User: The target is a DUF3024 domain-containing protein from Paenibacillaceae: MSYFVLDQFTKKEVRSLPLDAFTKRRIEKIMEAYIESKVPENIRIQIRMNYKIRGNNVTLIEERPAFRSDHWVQHDIAQFRLEDTKWKVYWRDSKNKWHFVDDIIPSDDFEKQLEIVDNDNRGLFWG

The starting antibody Fv, with each chain numbered sequentially: VH: QITLKESGPTLVKPTQTLTLTCTFSGFSLNDYGVQASWIRQPPGKALEWLASINYFDKKYYNPSLKSRLTVTKDTSKNQVVLTMTNMDPVDTATYYCARMDKGILDYWGQGTLVTVSS VL: DIQMTQSPSSLSTSVGDRVTITCRASQDIFKYLAWYQQKPGKAPKLLIYDASKLQSGVASRFSGSGSGTDFTFTISSLQPEDVATYFCQQSRNFPRTFGQGTKLEIK

A model of the two together, with the target as the first chain:
């Protein structure tokens, strides 16, 4: 069942509707280019970047080797949520709770929001 | 105990390039989530942020000085290096390195006075 | 660039007095403002971050308040060791920018 029948869903379910295929494909291209450019070659053995798209949420993920192990662990760095036609940026705290980042203004321009996260004016996402 | 220490020349002639090194102890530049920063203070005047470098080697520069500044880090030595070209007597100041966490300068070195004079 | 305007530029008061220093940002910085103390010949020391949060190891007589563009720093009861220059700094954007400072002296 598609999520595009709005009158029959809760407000939470309406906000979970999947991205349309064209928008999703565009976001994938943007994220793949970003990830390839983000990690300098000299540190790629210690850090990987990844992303996932679930519904209308795009999650930016960092991966690192586990301490004293060959296993890789994932940390969710930022999440871009399409809410009311605008991309809102969320940050995940040490208790795995998502928080809206109150000083990043929602925008319909995904690339702008990604650039703001990358610049990280407060050092919230990358330090 | 976290400490930061600036090292480099204390006297520089006009037009020369200043190179300062900051050595960190008590935490590692490989630690996630913090930046190394350089700040200066001319005698009796306000602080001026110069440059920062983060974990991913992203560099931030004060726009008014960007053409003259380079910041680099050597994580194997736990050091950050500032280079400032074309020094002038107005650049006479105490130069500090500091740790920056979410934009907050929570640990500072003692500073080094750099005098620019012929 | 976000300009930080600090007032007063200097202040002379008595031990035990309440001290108030203000800082104004040229644009909205939300709560992302820090206060530093600098004694002569020393590096600045962080006192307050995020407008109102006290840094670990800092005496409770120091406090901060405000959001948006207008911020206040308070010493509830001035002590002799508080003679210093105090600076605000916005932590919202690059470049990081500082107030011009308030020189605090005892009468």

Model: All structures and binding outcomes here are computational estimates, and none has been measured.

User: Is heavy-chain Gln35→Tyr with light-chain Phe30→Arg and Tyr32→Gln likely to strengthen binding?

Model: No, it probably weakens it greatly. Originally, heavy-chain Gln35 hydrogen-bonds to the backbone of target Gly127, both light-chain rings rest against target Asp103, and light-chain Tyr32 hydrogen-bonds to target Asp102 and Arg122. The mutant cannot be placed reliably, so its contacts are unknown.

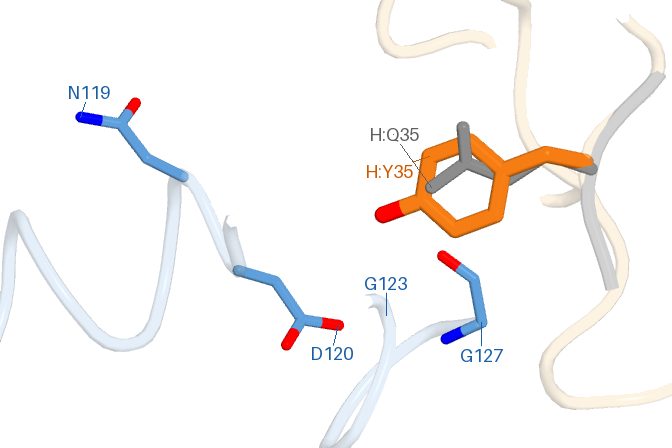
Heavy-chain Gln35→Tyr, overlaid on the earlier pose near target Asn119, Asp120 and Gly127, with the old side chain gray, the new orange and the target blue. Throughout, dashed lines are the polar contacts of just the one model drawn; the text goes by what most predictions agree on, which may be fewer bonds.

User: True or false: heavy-chain Lys102→Arg would cost some binding.

Model: False; predicted binding is about the same. Either long, positive side chain lies against target Leu124 from CDR-H3. The starting design remains the incumbent.

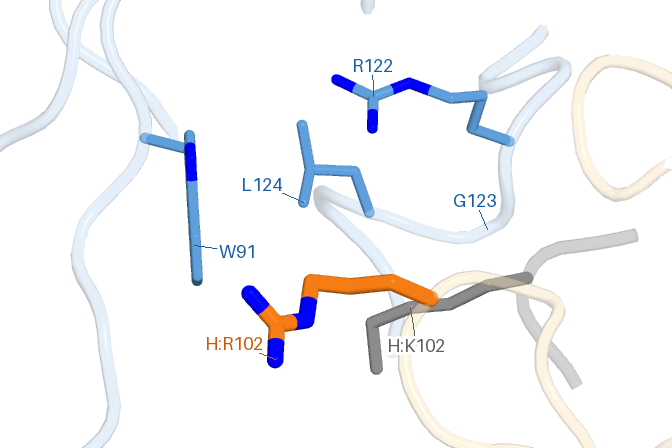
Heavy-chain Lys102→Arg near target Trp91 and Leu124.

User: Are light-chain Tyr32→Asn, Ser91→Lys and Arg96→Tyr together likely to be harmful?

Model: Yes, likely very harmful. They replace the tyrosine that engages target Asp102, Asp103 and Arg122, a serine at the edge of contact, and an arginine bonded to target Asn121's backbone. No dependable structure emerges to show which change matters.

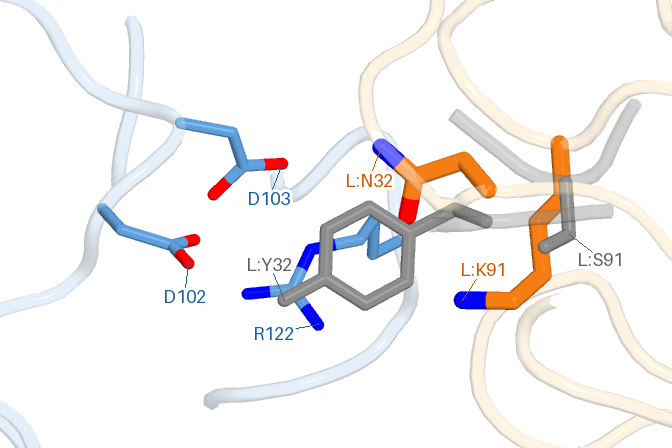
Light-chain Tyr32→Asn and Ser91→Lys, overlaid on the earlier pose near target Asp102, Asp103 and Arg122.

User: I'm considering heavy-chain Val34→Gly with light-chain Tyr32→Asn and Ser91→Tyr. Is that better or worse than the incumbent?

Model: Far worse, by prediction. The valine and serine only graze the target, so losing the well-connected light-chain Tyr32 is a plausible cause. However, this mutant also lacks a reliable pose, and no mutation is isolated.

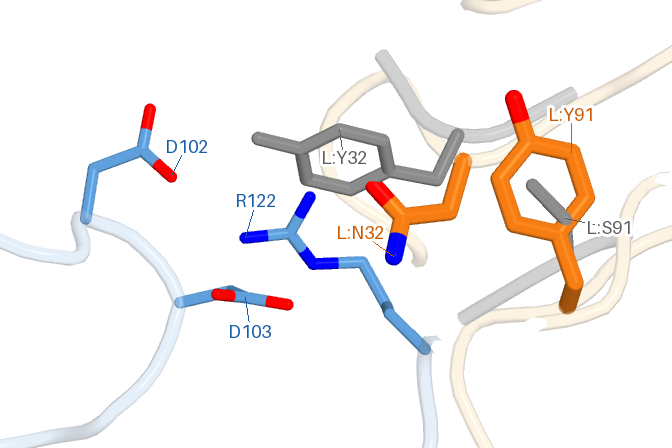
Light-chain Tyr32→Asn and Ser91→Tyr, overlaid on the earlier pose beside target Asp102, Asp103 and Arg122.

User: What is the expected outcome of heavy-chain Tyr60→Arg?

Model: Probably improved binding. Both CDR-H2 residues hydrogen-bond to target Asn119's backbone, so the contacts don't explain the gain, though a positive charge may suit the flanking target Asp118 and Asp120. This mutant becomes the incumbent.

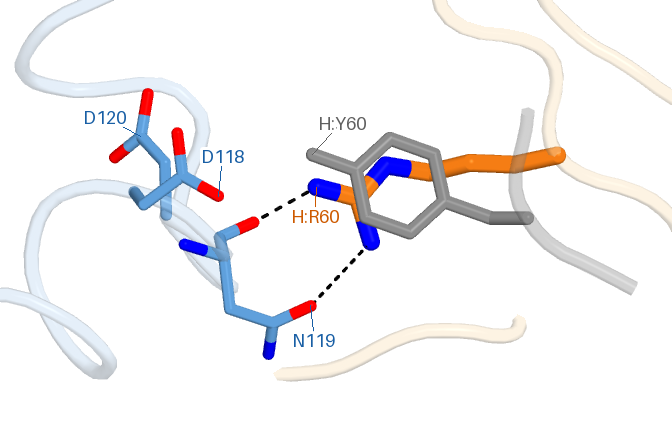
Heavy-chain Tyr60→Arg near target Asp118, Asn119 and Asp120.

User: Is heavy-chain Tyr55→Leu likely to strengthen binding?

Model: No, it is probably neutral. The CDR-H2 tyrosine sits against target Ile47 and Trp126 and hydrogen-bonds to target Glu62. Leucine only brushes them, suggesting that the ring is dispensable. The incumbent keeps its tyrosine.

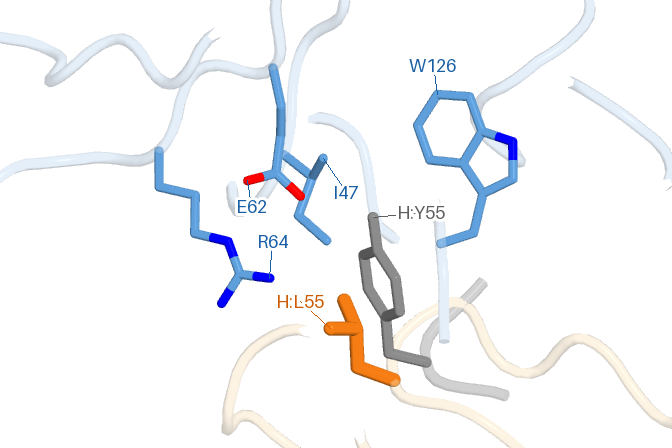
Heavy-chain Tyr55→Leu near target Ile47, Glu62 and Trp126.

User: True or false: light-chain Arg96→Gln would cost some binding.

Model: True, predicted binding drops. This CDR-L3 arginine bonds to target Asn121's backbone and leans on target Arg122. Glutamine, shorter and uncharged, makes no lasting contact, and new contacts elsewhere apparently fail to compensate.

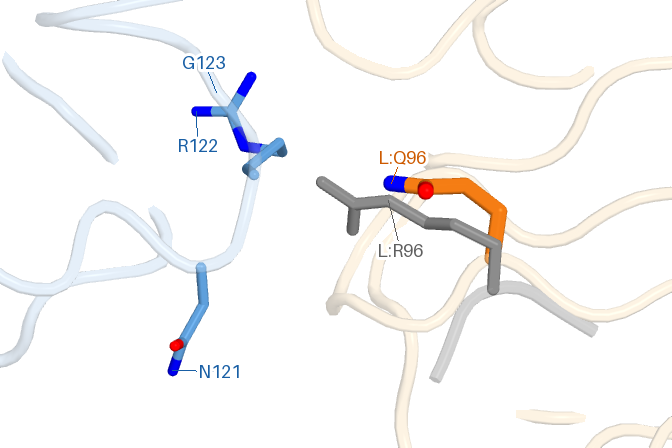
Light-chain Arg96→Gln near target Asn121 and Arg122.

User: Is light-chain Arg96→Trp likely to be harmful?

Model: Yes, likely very harmful. Tryptophan loses the backbone bond and scarcely meets target Asn121, while light-chain Phe94 also loses its packing there. A rigid, bulky ring seems to fit this target loop less well than a flexible hydrogen-bond donor.

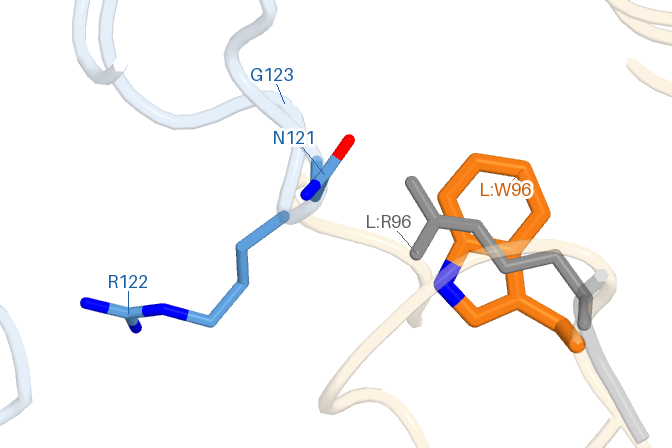
Light-chain Arg96→Trp near target Asn121 and Arg122.

User: I'm deciding whether to order heavy-chain Tyr55→Trp. Does it bind better or worse than the incumbent?

Model: Worse; modelled binding falls. Tryptophan keeps the contacts with target Glu62 and Trp126 but not Ile47. Heavy-chain Gln35 and Gly103 lose bonds to the target backbone, although others form. Since leucine is tolerated with little contact, bulk may be the problem.

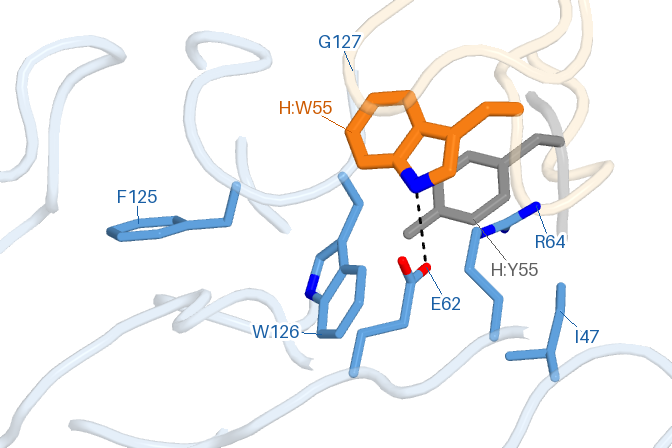
Heavy-chain Tyr55→Trp near target Ile47, Glu62 and Trp126.

User: What is expected from heavy-chain Gln35→Arg and Asp101→Phe with light-chain Ser91→Asn?

Model: Probably improved binding, and all three are carried forward. Heavy-chain Arg35 keeps glutamine's hold on target Gly127, the last residue, whose terminal carboxylate may favor a positive partner. Heavy-chain position 101 makes no stable contact either way, and light-chain Asn91 only skims target Arg122. Meanwhile, heavy-chain Lys102 gains a bond to target Leu124's backbone. No single mutation can take the credit.

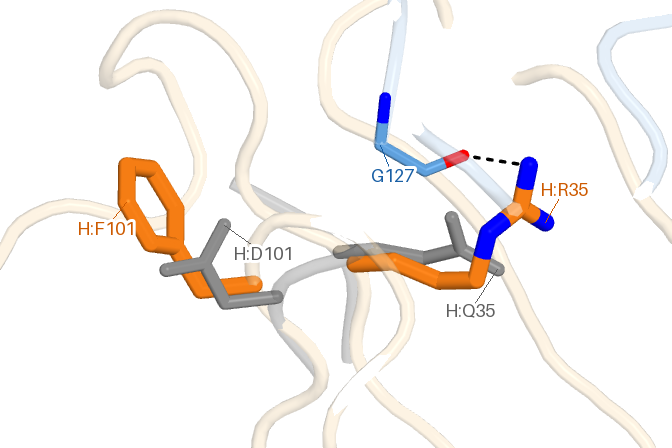
Heavy-chain Gln35→Arg and Asp101→Phe, shown with target Gly127.

User: Is heavy-chain Arg60→Asn with light-chain Tyr32→Asn and Arg96→Trp likely to strengthen binding?

Model: No, it probably weakens it sharply. Heavy-chain Asn60 loses arginine's bonds to target Asn119. Light-chain Asn32 bonds to target Asp103 and Arg122 but gives up the bond to Asp102 and the packing against Asp103. Light-chain Trp96 does keep the backbone bond to target Asn121 here. The blame may be shared.

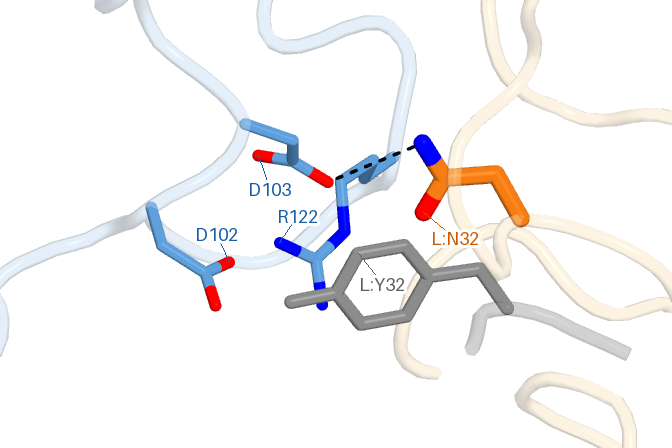
Light-chain Tyr32→Asn near target Asp102, Asp103 and Arg122.

User: True or false: heavy-chain Arg60→Thr and Leu105→Arg with light-chain Tyr32→Asn would cost some binding.

Model: True, a loss is predicted. Heavy-chain Thr60 lets go of target Asn119, and light-chain Asn32 again misses target Asp102, so both may be too short. Heavy-chain position 105 has no persistent contact before or after. A new salt bridge from light-chain Asp50 to target Arg122 appears insufficient.

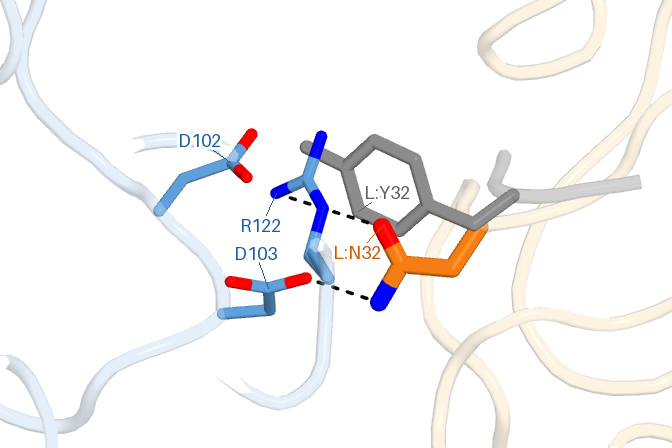
Light-chain Tyr32→Asn beside target Asp102, Asp103 and Arg122.

User: Is heavy-chain Tyr55→Trp likely to harm the current incumbent?

Model: Yes, it likely weakens binding here too. Contacts with target Glu62 and Trp126 again survive while packing against target Ile47 disappears. No bonds are lost elsewhere this time, which hints at a poor local fit for the larger ring.

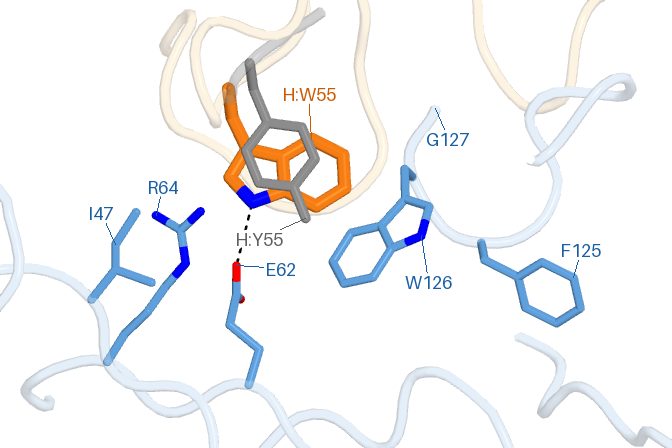
Heavy-chain Tyr55→Trp beside target Ile47, Glu62 and Trp126.

User: I'm weighing heavy-chain Gly33→Asn. Would it bind better or worse?

Model: Worse; computed binding declines. Both residues only lightly touch the target's tail from CDR-H1. With asparagine, however, heavy-chain Lys102 loses its grip on target Leu124, and heavy-chain Asn30 its bond to target Gln46. Adding a side chain may displace the surrounding loops.

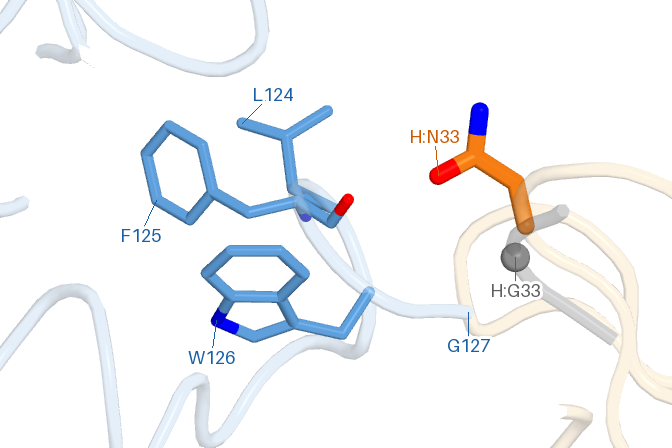
Heavy-chain Gly33→Asn near target Leu124, Phe125, Trp126 and Gly127.

User: What is the expected outcome of heavy-chain Tyr55→Arg and Lys102→Arg?

Model: Probably improved binding, making this the incumbent. Heavy-chain Arg55 preserves the packing against target Ile47 and Trp126, forms a salt bridge with target Glu62 and bonds to Trp126's backbone, despite the like charge of target Arg64 nearby. Heavy-chain Arg102 keeps the backbone bond to target Leu124 and now rests on target Trp91. Its neutral showing earlier points toward position 55, but that comes from a different background.

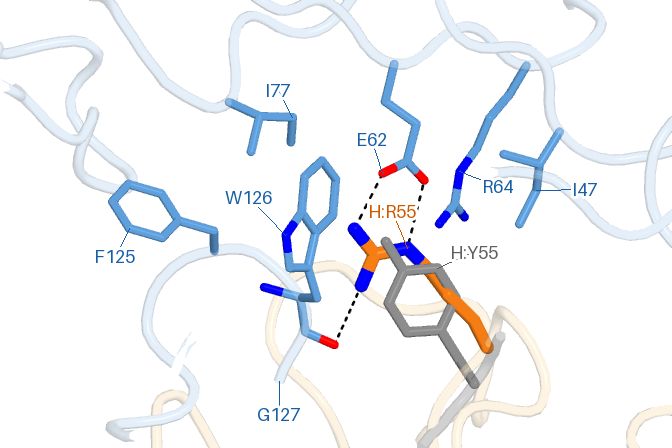
Heavy-chain Tyr55→Arg near target Ile47, Glu62, Arg64 and Trp126.

User: Which design is best overall, and what does this target want?

Model: That last mutant, predicted to bind far better than the start: VH: QITLKESGPTLVKPTQTLTLTCTFSGFSLNDYGVRASWIRQPPGKALEWLASINRFDKKRYNPSLKSRLTVTKDTSKNQVVLTMTNMDPVDTATYYCARMFRGILDYWGQGTLVTVSS VL: DIQMTQSPSSLSTSVGDRVTITCRASQDIFKYLAWYQQKPGKAPKLLIYDASKLQSGVASRFSGSGSGTDFTFTISSLQPEDVATYFCQQNRNFPRTFGQGTKLEIK

It carries heavy-chain Gln35→Arg, Tyr55→Arg, Tyr60→Arg, Asp101→Phe and Lys102→Arg, plus light-chain Ser91→Asn.

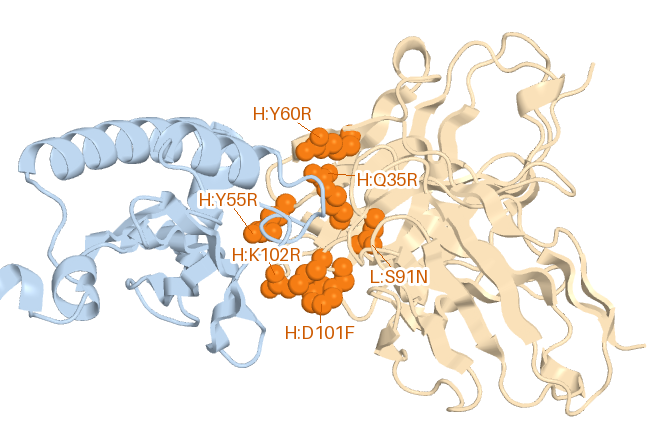
The final complex, with the target pale blue, the binder pale orange and the changed side chains as orange spheres.

The predictions favor long, positive hydrogen-bond donors along the target's backbone from Asn119 to Gly127: arginine at heavy-chain 35, 55, 60 and 102 and light-chain 96, with heavy-chain Arg55 also pairing with target Glu62. Of these, only heavy-chain Arg60 shows a gain in isolation. Aromatic rings complete the modelled interface, notably light-chain Tyr32 at target Asp102, Asp103 and Arg122, and the unvaried heavy-chain Tyr32 and Phe56.

The predictions disfavor tryptophan at heavy-chain 55, glutamine or tryptophan at light-chain 96, and asparagine in place of heavy-chain Gly33. Every mutant replacing light-chain Tyr32 also fares worse, though always alongside other mutations.